# A nanobody against a YdhG-like domain

The starting design was a nanobody modelled against the helices and nearby loops of a YdhG-like domain-containing protein from the Terrabacteria group.

Target: MFRYNADATAYIESRVSPQREICQALRELILGNFQHMVEEYKWRYPAYYYQRRRICLIGGFKHHANIELFYGAHLKDSKGQIAGLGKHTRHIKFTSLKEIDAPYLVDLVQQSITLSQTNPRR

Starting nanobody: QVQLVESGGGLVQAGGSLRLSCTASGRTSGIFLMAWFRQAPGKEREFLATVFFLSGKKYYMDSVKGRFTISRDKGKNTVYLQMDSLKPEDTAVYYCTANFVTSDKGIYWGQGTQVTVSS

Predicted complex (target, then binder):
């Protein structure tokens, strides 16, 4: 049994394909690889917290899905897929399940967790 | 290393059925989803259906919902695509994929199996 938040589930199930499937994949990567990650529904999106520190959120839109990384500007980005201009928060866009590189994304989430624990007020 | 092998393609008349299978072999621990795509001549590959391994959730593109059914045999690392009520526009090469959380590559592709639907 996964630790799904009910509002996050309703959000994901209401997305159109393929964004629905992309969001489900991202949610399963995050919850499946990080036992203490908590799924909440914040700012009208599924959001993920580790030890009460915000880590990322996911969203499905008309033509793509995003993972938003609250520490995105500060991550070592081995594949260069992080985009955006925010001072801290950055994102990765997906248009298909085939674009989900799970080891890469899991590494970015792990780095985010580490930064959240060493920079608590960020 | 992981290999995906599709089978079950062929020639079938409109209205008919086919069952595709895809078996993952090699280092298969860490699969978190498997999916089917297809590519018709001159078109880009399109997603069709997926099954998530931990939750068991299944998703379908609207164009095949109600006609195609994805299923999984946990004991064999095998997924199936049952294709019913086939139409000439379903003619394509069908590809199986597996997404991993633990390998050097995030996604593996099969070589594809041809499905041809005649009128």
């Amino acid at each position: 049994m996964f630790r799904y938040n009910a509002d996050a589930t309703a959000y994901i199930e209401s997305r159109v394909s393929p964004q629905r499937e992309i969001c489900q994949a991202l949610r399963e990567l995050i919850l499946g690889n990080f036992q203490h990650m908590v799924e909440e529904y914040k700012w009208r999106y599924p959001a993920y917290y580790y030890q009460r520190r915000r880590i990322c959120l996911i969203g499905g839109f008309k033509h793509h899905a995003n993972i938003e990384l609250f520490y995105g500007a500060h991550l070592k980005d081995s594949k260069g897929q992080i985009a955006g201009l925010g001072k801290h928060t950055r994102h990765i866009k997906f248009t298909s399940l085939k674009e989900i590189d799970a080891p890469y994304l899991v590494d970015l989430v792990q780095q985010s967790i580490t930064l959240s624990q060493t920079n608590p007020r960020r | 290393q992981v290999q995906l092998v599709e089978s079950g393609g062929g020639l079938v008349q409109a209205g008919g059925s086919l069952r595709l299978s895809c078996t993952a072999s090699g280092r298969t621990s860490g699969i978190f989803l498997m999916a089917w795509f297809r590519q018709a001549p001159g078109k880009e590959r399109e997603f069709l259906a997926t099954v998530f391994f931990l939750s068991g959730k299944k998703y379908y593109m609207d164009s095949v919902k109600g006609r195609f059914t994805i299923s999984r045999d946990k004991g064999k690392n095998t997924v199936y695509l049952q294709m019913d009520s086939l139409k000439p526009e379903d003619t394509a090469v069908y590809y199986c994929t597996a997404n991993f959380v633990t390998s050097d590559k995030g996604i593996y592709w099969g070589q594809g199996t041809q499905v041809t639907v005649s009128s």

Residues are numbered sequentially along each chain, without an antibody numbering scheme. All structures and binding outcomes here were computed, and none was measured.

The nanobody's CDR2 loop lay across the target stretch from Glu13 to Glu28. CDR1 and CDR3 met at target Leu29 and Ala102, while framework residues rested against target Leu97 and Lys98. Each round applied one or two replacements to the best design so far.

## Across the three binding loops

Round 1 changed nanobody Phe52 to Asn, which was predicted to impair binding severely. The CDR2 ring had covered target Gln24, Ala25 and Glu28. The variant had no reliable pose, but a short polar amide probably could not replace that broad surface.

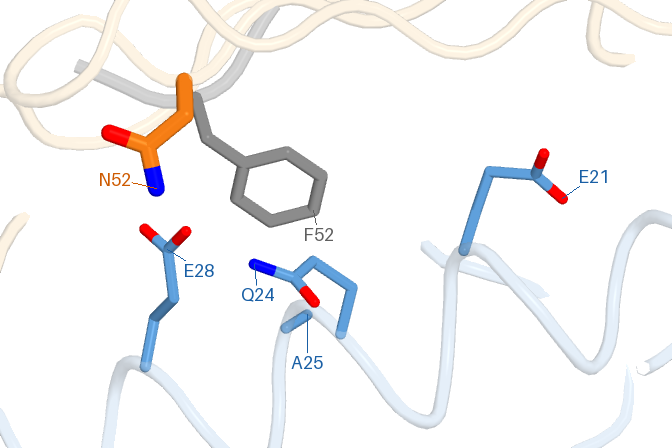
Phe52 to Asn, overlaid on the earlier pose, with the old side chain gray, the new one orange and target Glu21, Gln24, Ala25 and Glu28 blue. Here and below, any dashes link polar atoms that lie close in one sampled model; some don't hold up in repeat predictions, and the text doesn't count them.

Round 2 paired Leu33 to Ile with Ser55 to Ile, and predicted binding fell sharply. In CDR1, Leu33 had grazed target Ala25 and Leu97; in CDR2, Ser55 had hydrogen-bonded to target Glu28. Isoleucine branches nearer the backbone than leucine and lacks serine's hydroxyl, but without a dependable pose neither change could be blamed.

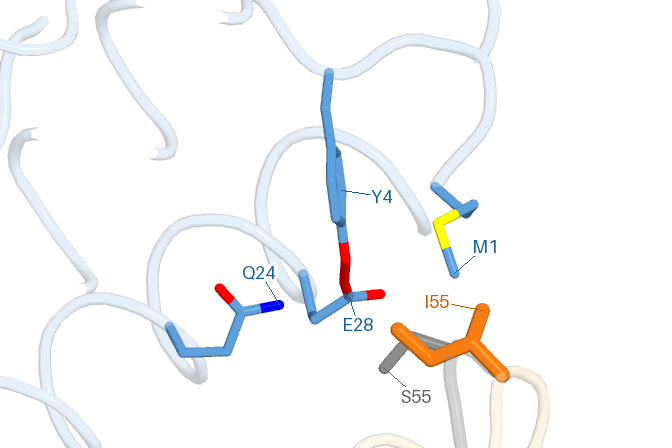
Ser55 to Ile near target Met1, Tyr4, Gln24 and Glu28.

In round 3, Gly106 to Leu was predicted to weaken binding greatly. This CDR3 glycine had lightly touched target Asp101, Ala102 and Pro103. The variant's placement was uncertain; leucine may have crowded the site or restricted the loop's backbone.

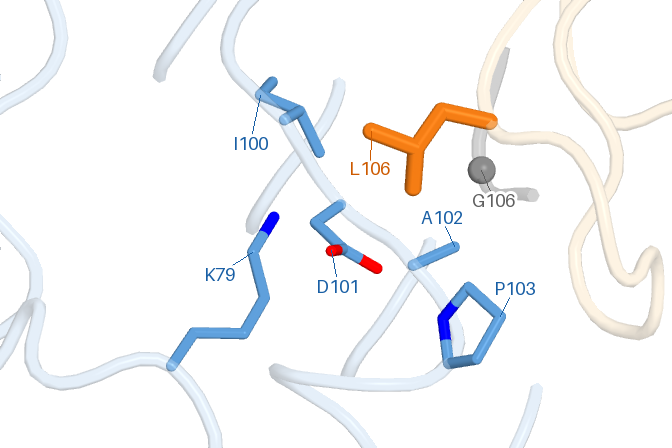
Gly106 to Leu near target Lys79, Ile100, Asp101, Ala102 and Pro103.

Round 4 combined Tyr59 to Trp with Val101 to Arg, at a large predicted cost to binding. CDR2's Tyr59 had hydrogen-bonded to target Glu13 and lain against Arg20, Glu21 and Gln24, while CDR3's Val101 met target Leu29 and Ala102. No trustworthy pose emerged. Losing the hydroxyl or bringing a charge to a nonpolar patch could each have hurt.

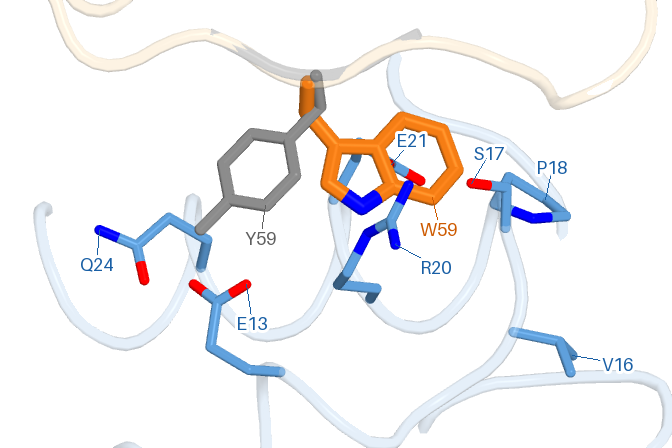
Tyr59 to Trp, overlaid on the earlier pose, with target Glu13, Arg20, Glu21 and Gln24 among the residues shown.

## The aromatic contacts of CDR1 and CDR2

Round 5 changed Phe32 to Ser and was predicted to impair binding. The CDR1 ring had rested on target Ala25, Leu29 and Ala102. Small, polar serine presumably left this hydrophobic patch uncovered, although the variant could not be placed reliably.

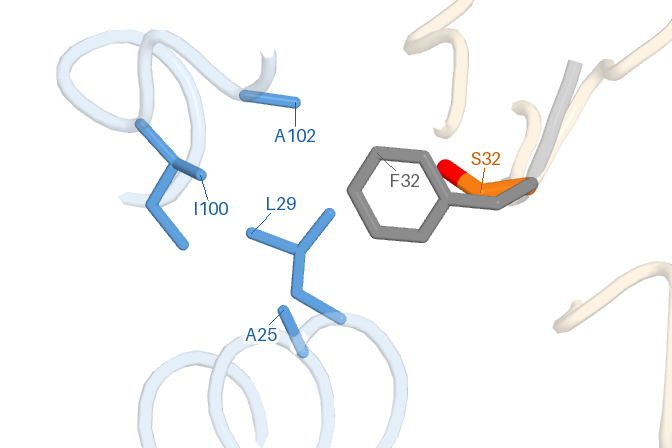
Phe32 to Ser, overlaid on the earlier pose, near target Ala25, Leu29, Ile100 and Ala102.

With Leu54 to Phe and Tyr59 to Trp in round 6, predicted binding declined. Leu54 had contacted target Phe2, and Tyr59's hydroxyl was again removed. Both replacements added bulk to CDR2, but the uncertain pose left their separate effects unknown.

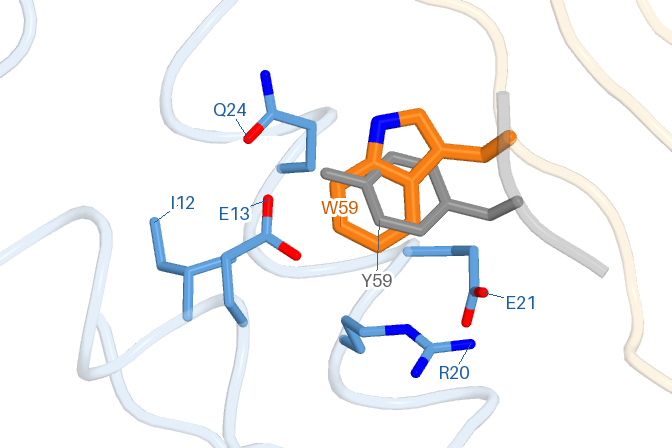
Tyr59 to Trp near target Ile12, Glu13, Arg20, Glu21 and Gln24.

Round 7 tried Phe32 to Leu, which was also expected to impair binding. No dependable pose resulted. Since leucine is nonpolar too, the patch around target Leu29 seemed to need the ring's size or shape as well as its hydrophobicity.

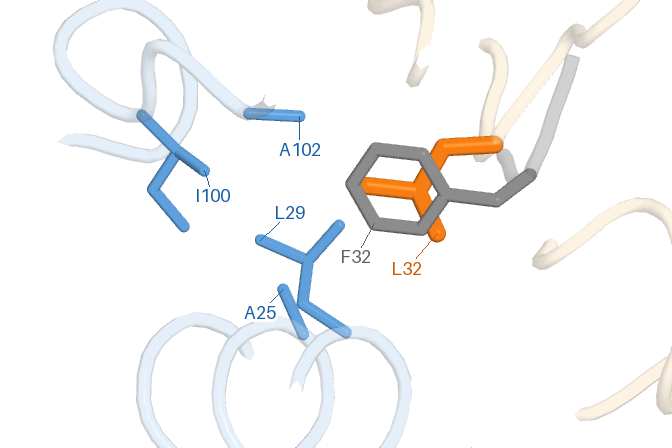
Phe32 to Leu near target Ala25, Leu29, Ile100 and Ala102.

In round 8, Phe52 to Leu brought a steep drop in predicted binding. Its pose was unresolved, as with asparagine. Together, the two variants suggested that a broad, flat ring suited the helix surface around target Ala25 better than smaller side chains of either polarity. The starting design remained the best so far.

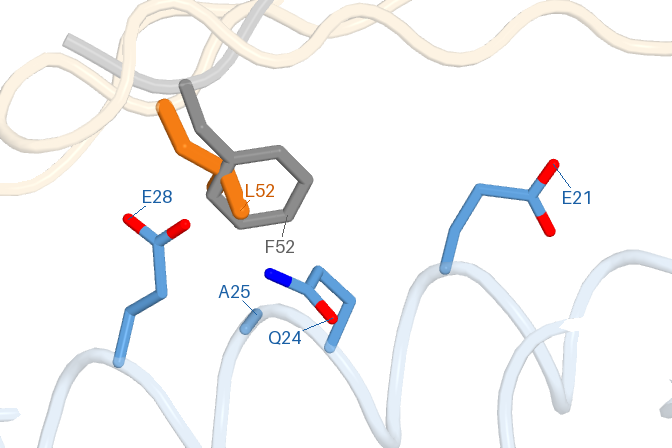
Phe52 to Leu near target Glu21, Gln24, Ala25 and Glu28.

## The edges of CDR3 and CDR2

Round 9 changed Phe100 to Leu, which was predicted to improve binding and was carried forward. Both side chains only brushed target Ala102 and Pro103 from CDR3, so the contacts did not explain the gain.

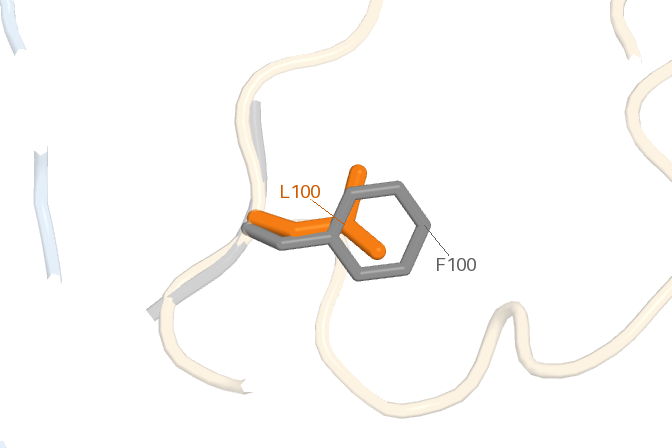
Phe100 to Leu, with no target residue close enough to draw.

Ser55 to Ile and Ser103 to Gly, combined in round 10, improved predicted binding, and both were kept. Position 55 traded its hydrogen bond with target Glu28 for contact with target Phe2 and Tyr4, aromatic partners suited to isoleucine. Position 103 still grazed target Pro103. Elsewhere, nanobody Phe32 lost contact with target Ala102, and nanobody Asn99 lost a hydrogen bond to the backbone of target Ile100.

The new packing was a plausible source of the gain, though neither replacement was tested alone. In hindsight, Leu33 to Ile became the likelier problem in round 2.

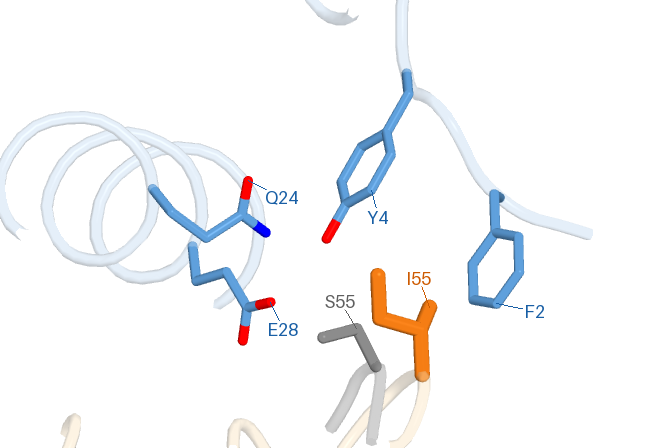
Ser55 to Ile near target Phe2, Tyr4, Gln24 and Glu28.

Round 11 introduced Leu100 to Gln and Gly103 to Asp, and binding was predicted to suffer badly. Leu100 had been lightly touching target Leu29 and Ala102, and Gly103 target Pro103. Polar groups may have suited these nonpolar neighbours poorly, but there was no reliable pose to examine.

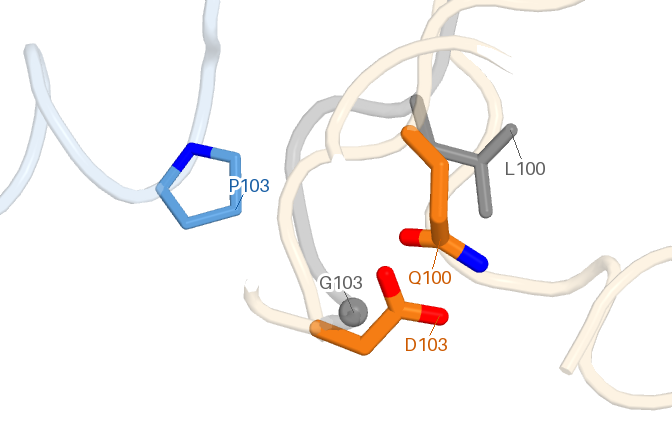
Leu100 to Gln and Gly103 to Asp, with target Pro103.

In round 12, Lys58 to Thr with Leu100 to Asn was predicted to impair binding heavily. Position 58 had no steady target contact before or after, and Asn100 skimmed target Ala102 and Pro103. Nanobody Val101 lost contact with target Leu29, while Leu54 reached target Glu28 and the Phe32 and Asn99 contacts lost in round 10 returned. These mixed shifts did not account for so large a decline.

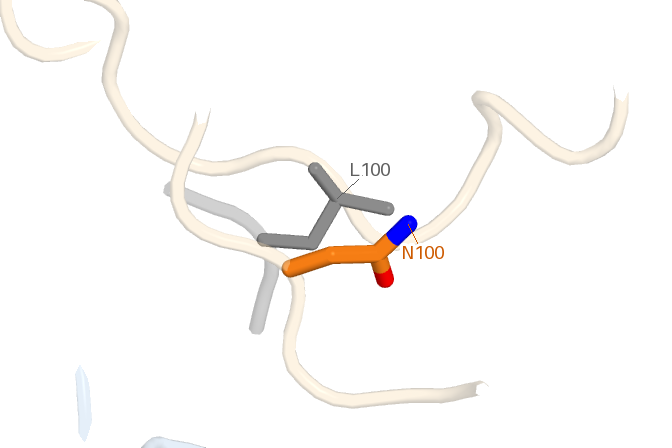
Leu100 to Asn, with no target residue close enough to draw.

Round 13 joined Leu100 to Asn with Thr102 to Leu, giving far weaker predicted binding. Thr102 had just reached target Asn33, and the new pose was uncertain. Every variant with an amide at nanobody position 100 had now fared badly, suggesting a nonpolar preference, although each carried a second replacement.

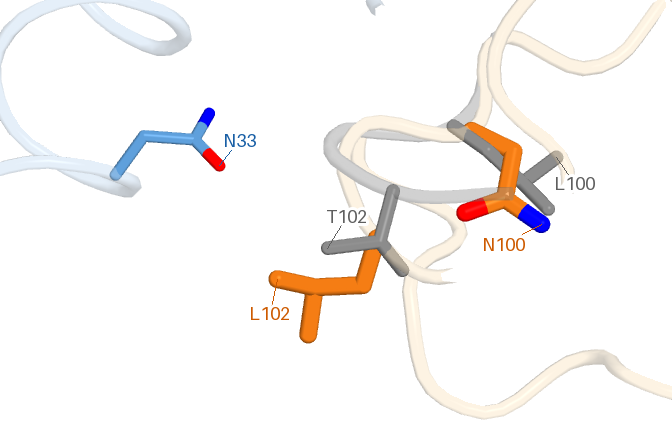
Thr102 to Leu and Leu100 to Asn, overlaid on the earlier pose, with target Asn33.

## The flanks of CDR1 and CDR2

Round 14 changed Ser29 to Phe, and modelled binding deteriorated greatly. The serine had made no steady target contact and the variant had no convincing pose, so contacts offered no explanation. The bulky ring may have disturbed CDR1 itself.

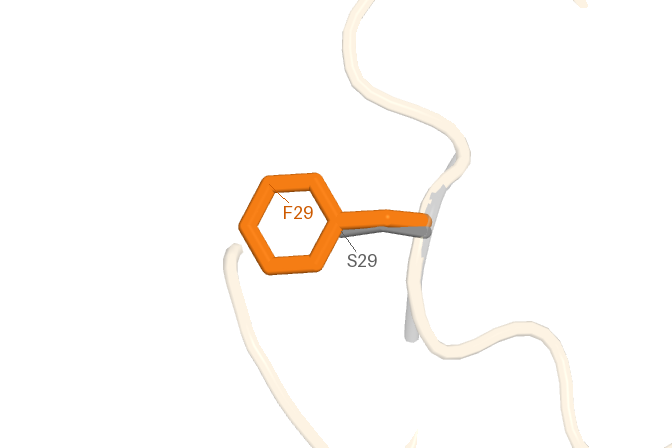
Ser29 to Phe, overlaid on the earlier pose, with no target residue close enough to draw.

Thr50 to Ile and Tyr59 to Gly, in round 15, were predicted to impair binding severely. Ile50 kept threonine's contacts with target Glu21 and Leu97, but Gly59 lost the hydrogen bond to target Glu13 and only grazed Glu21. Among other shifts, nanobody Asp62 gained a salt bridge with target Arg20, while Phe32, Met61 and Val101 lost contact with target Ala25, Ser17 and Leu29, respectively. Removing the tyrosine seemed the likelier cause.

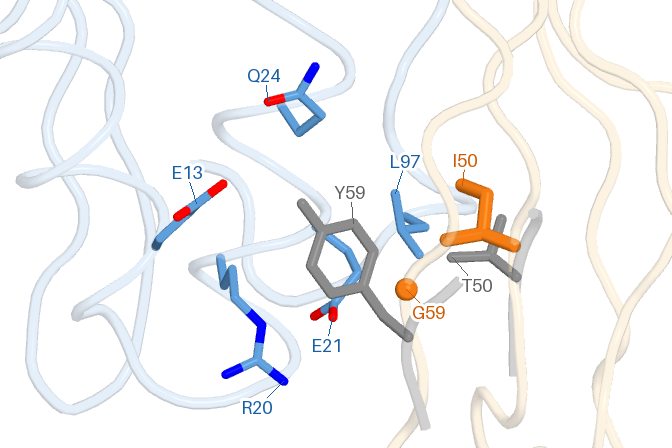
Tyr59 to Gly and Thr50 to Ile near target Glu13, Arg20, Glu21, Gln24 and Leu97.

Round 16 paired Tyr59 to Leu with Ile107 to Phe, lowering predicted binding. Leu59 lay against target Glu21 and Gln24 but could not hydrogen-bond to Glu13. In CDR3, Phe107 extended isoleucine's contact with target Lys98 to Leu97 and Ile100. The Asp62 salt bridge appeared again, but nanobody Thr50 lost its contacts and Val101 left target Leu29. The wider packing apparently did not offset these losses.

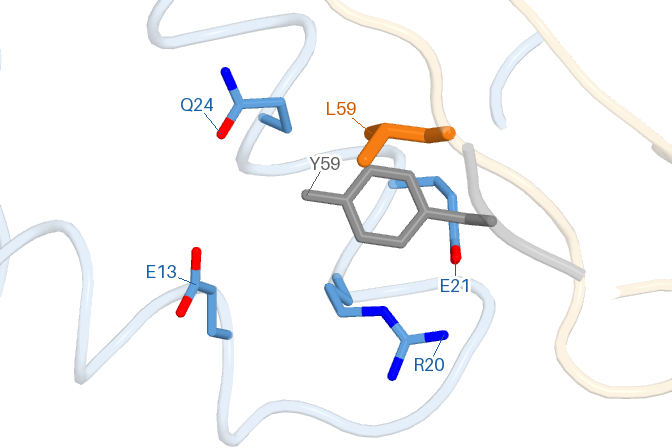
Tyr59 to Leu near target Glu13, Arg20, Glu21 and Gln24.

In round 17, Gly56 to Asn was predicted to improve binding and was retained. Neither residue contacted the target steadily, leaving the gain unexplained. An effect on the shape of CDR2 was one possibility.

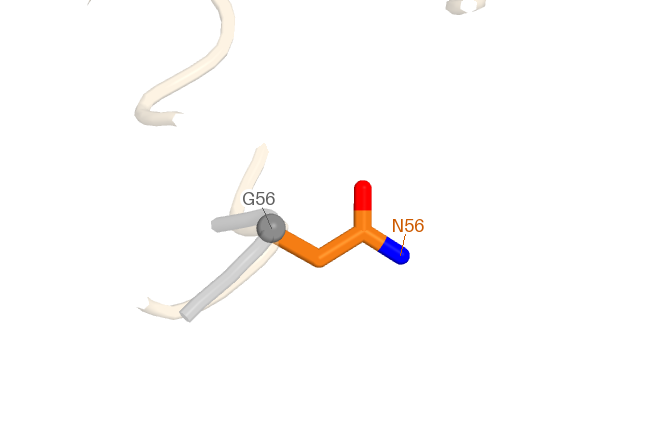
Gly56 to Asn, with no target residue close enough to draw.

## The whole interface

The best design overall carried Ser55 to Ile, Gly56 to Asn, Phe100 to Leu and Ser103 to Gly. It had a confidently modelled interface and was predicted to bind far better than the start.

Final nanobody: QVQLVESGGGLVQAGGSLRLSCTASGRTSGIFLMAWFRQAPGKEREFLATVFFLINKKYYMDSVKGRFTISRDKGKNTVYLQMDSLKPEDTAVYYCTANLVTGDKGIYWGQGTQVTVSS

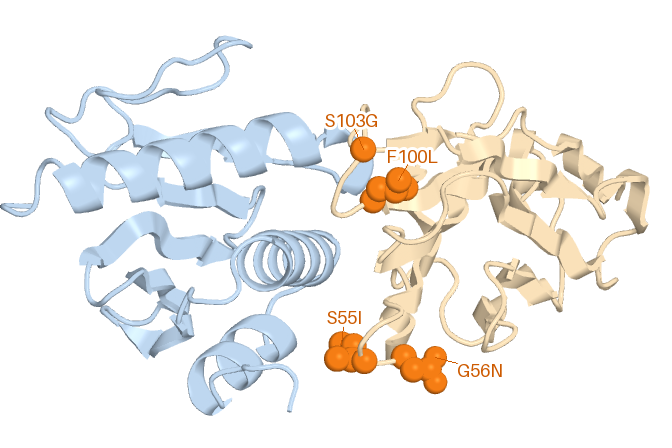
The final complex, with the target pale blue, the nanobody pale orange and the changed side chains as orange spheres.

Against this target, the predictions favored phenylalanines at nanobody positions 32 and 52, covering the helix from target Glu21 to Leu29. They also favored Tyr59, whose ring packed while its hydroxyl bonded to target Glu13, though its replacements were only tried in pairs. Nanobody Lys57 formed a salt bridge with the same glutamate.

Around that core, the preferred design placed nonpolar Leu54 and Ile55 at the target's Phe2 and Tyr4 loop, and Val101 on target Leu29. Nanobody Phe47 and Thr50 covered target Glu21 and Leu97, while Phe37, Ile107 and Trp109 met target Lys98. At the margins, the predictions favored Asn56, Leu100 and Gly106 in the nanobody.

They disfavored shrinking the rings at nanobody positions 32 and 52 or adding bulk at 29 and 106. Less certainly, they argued against replacing Tyr59 or making position 100 polar.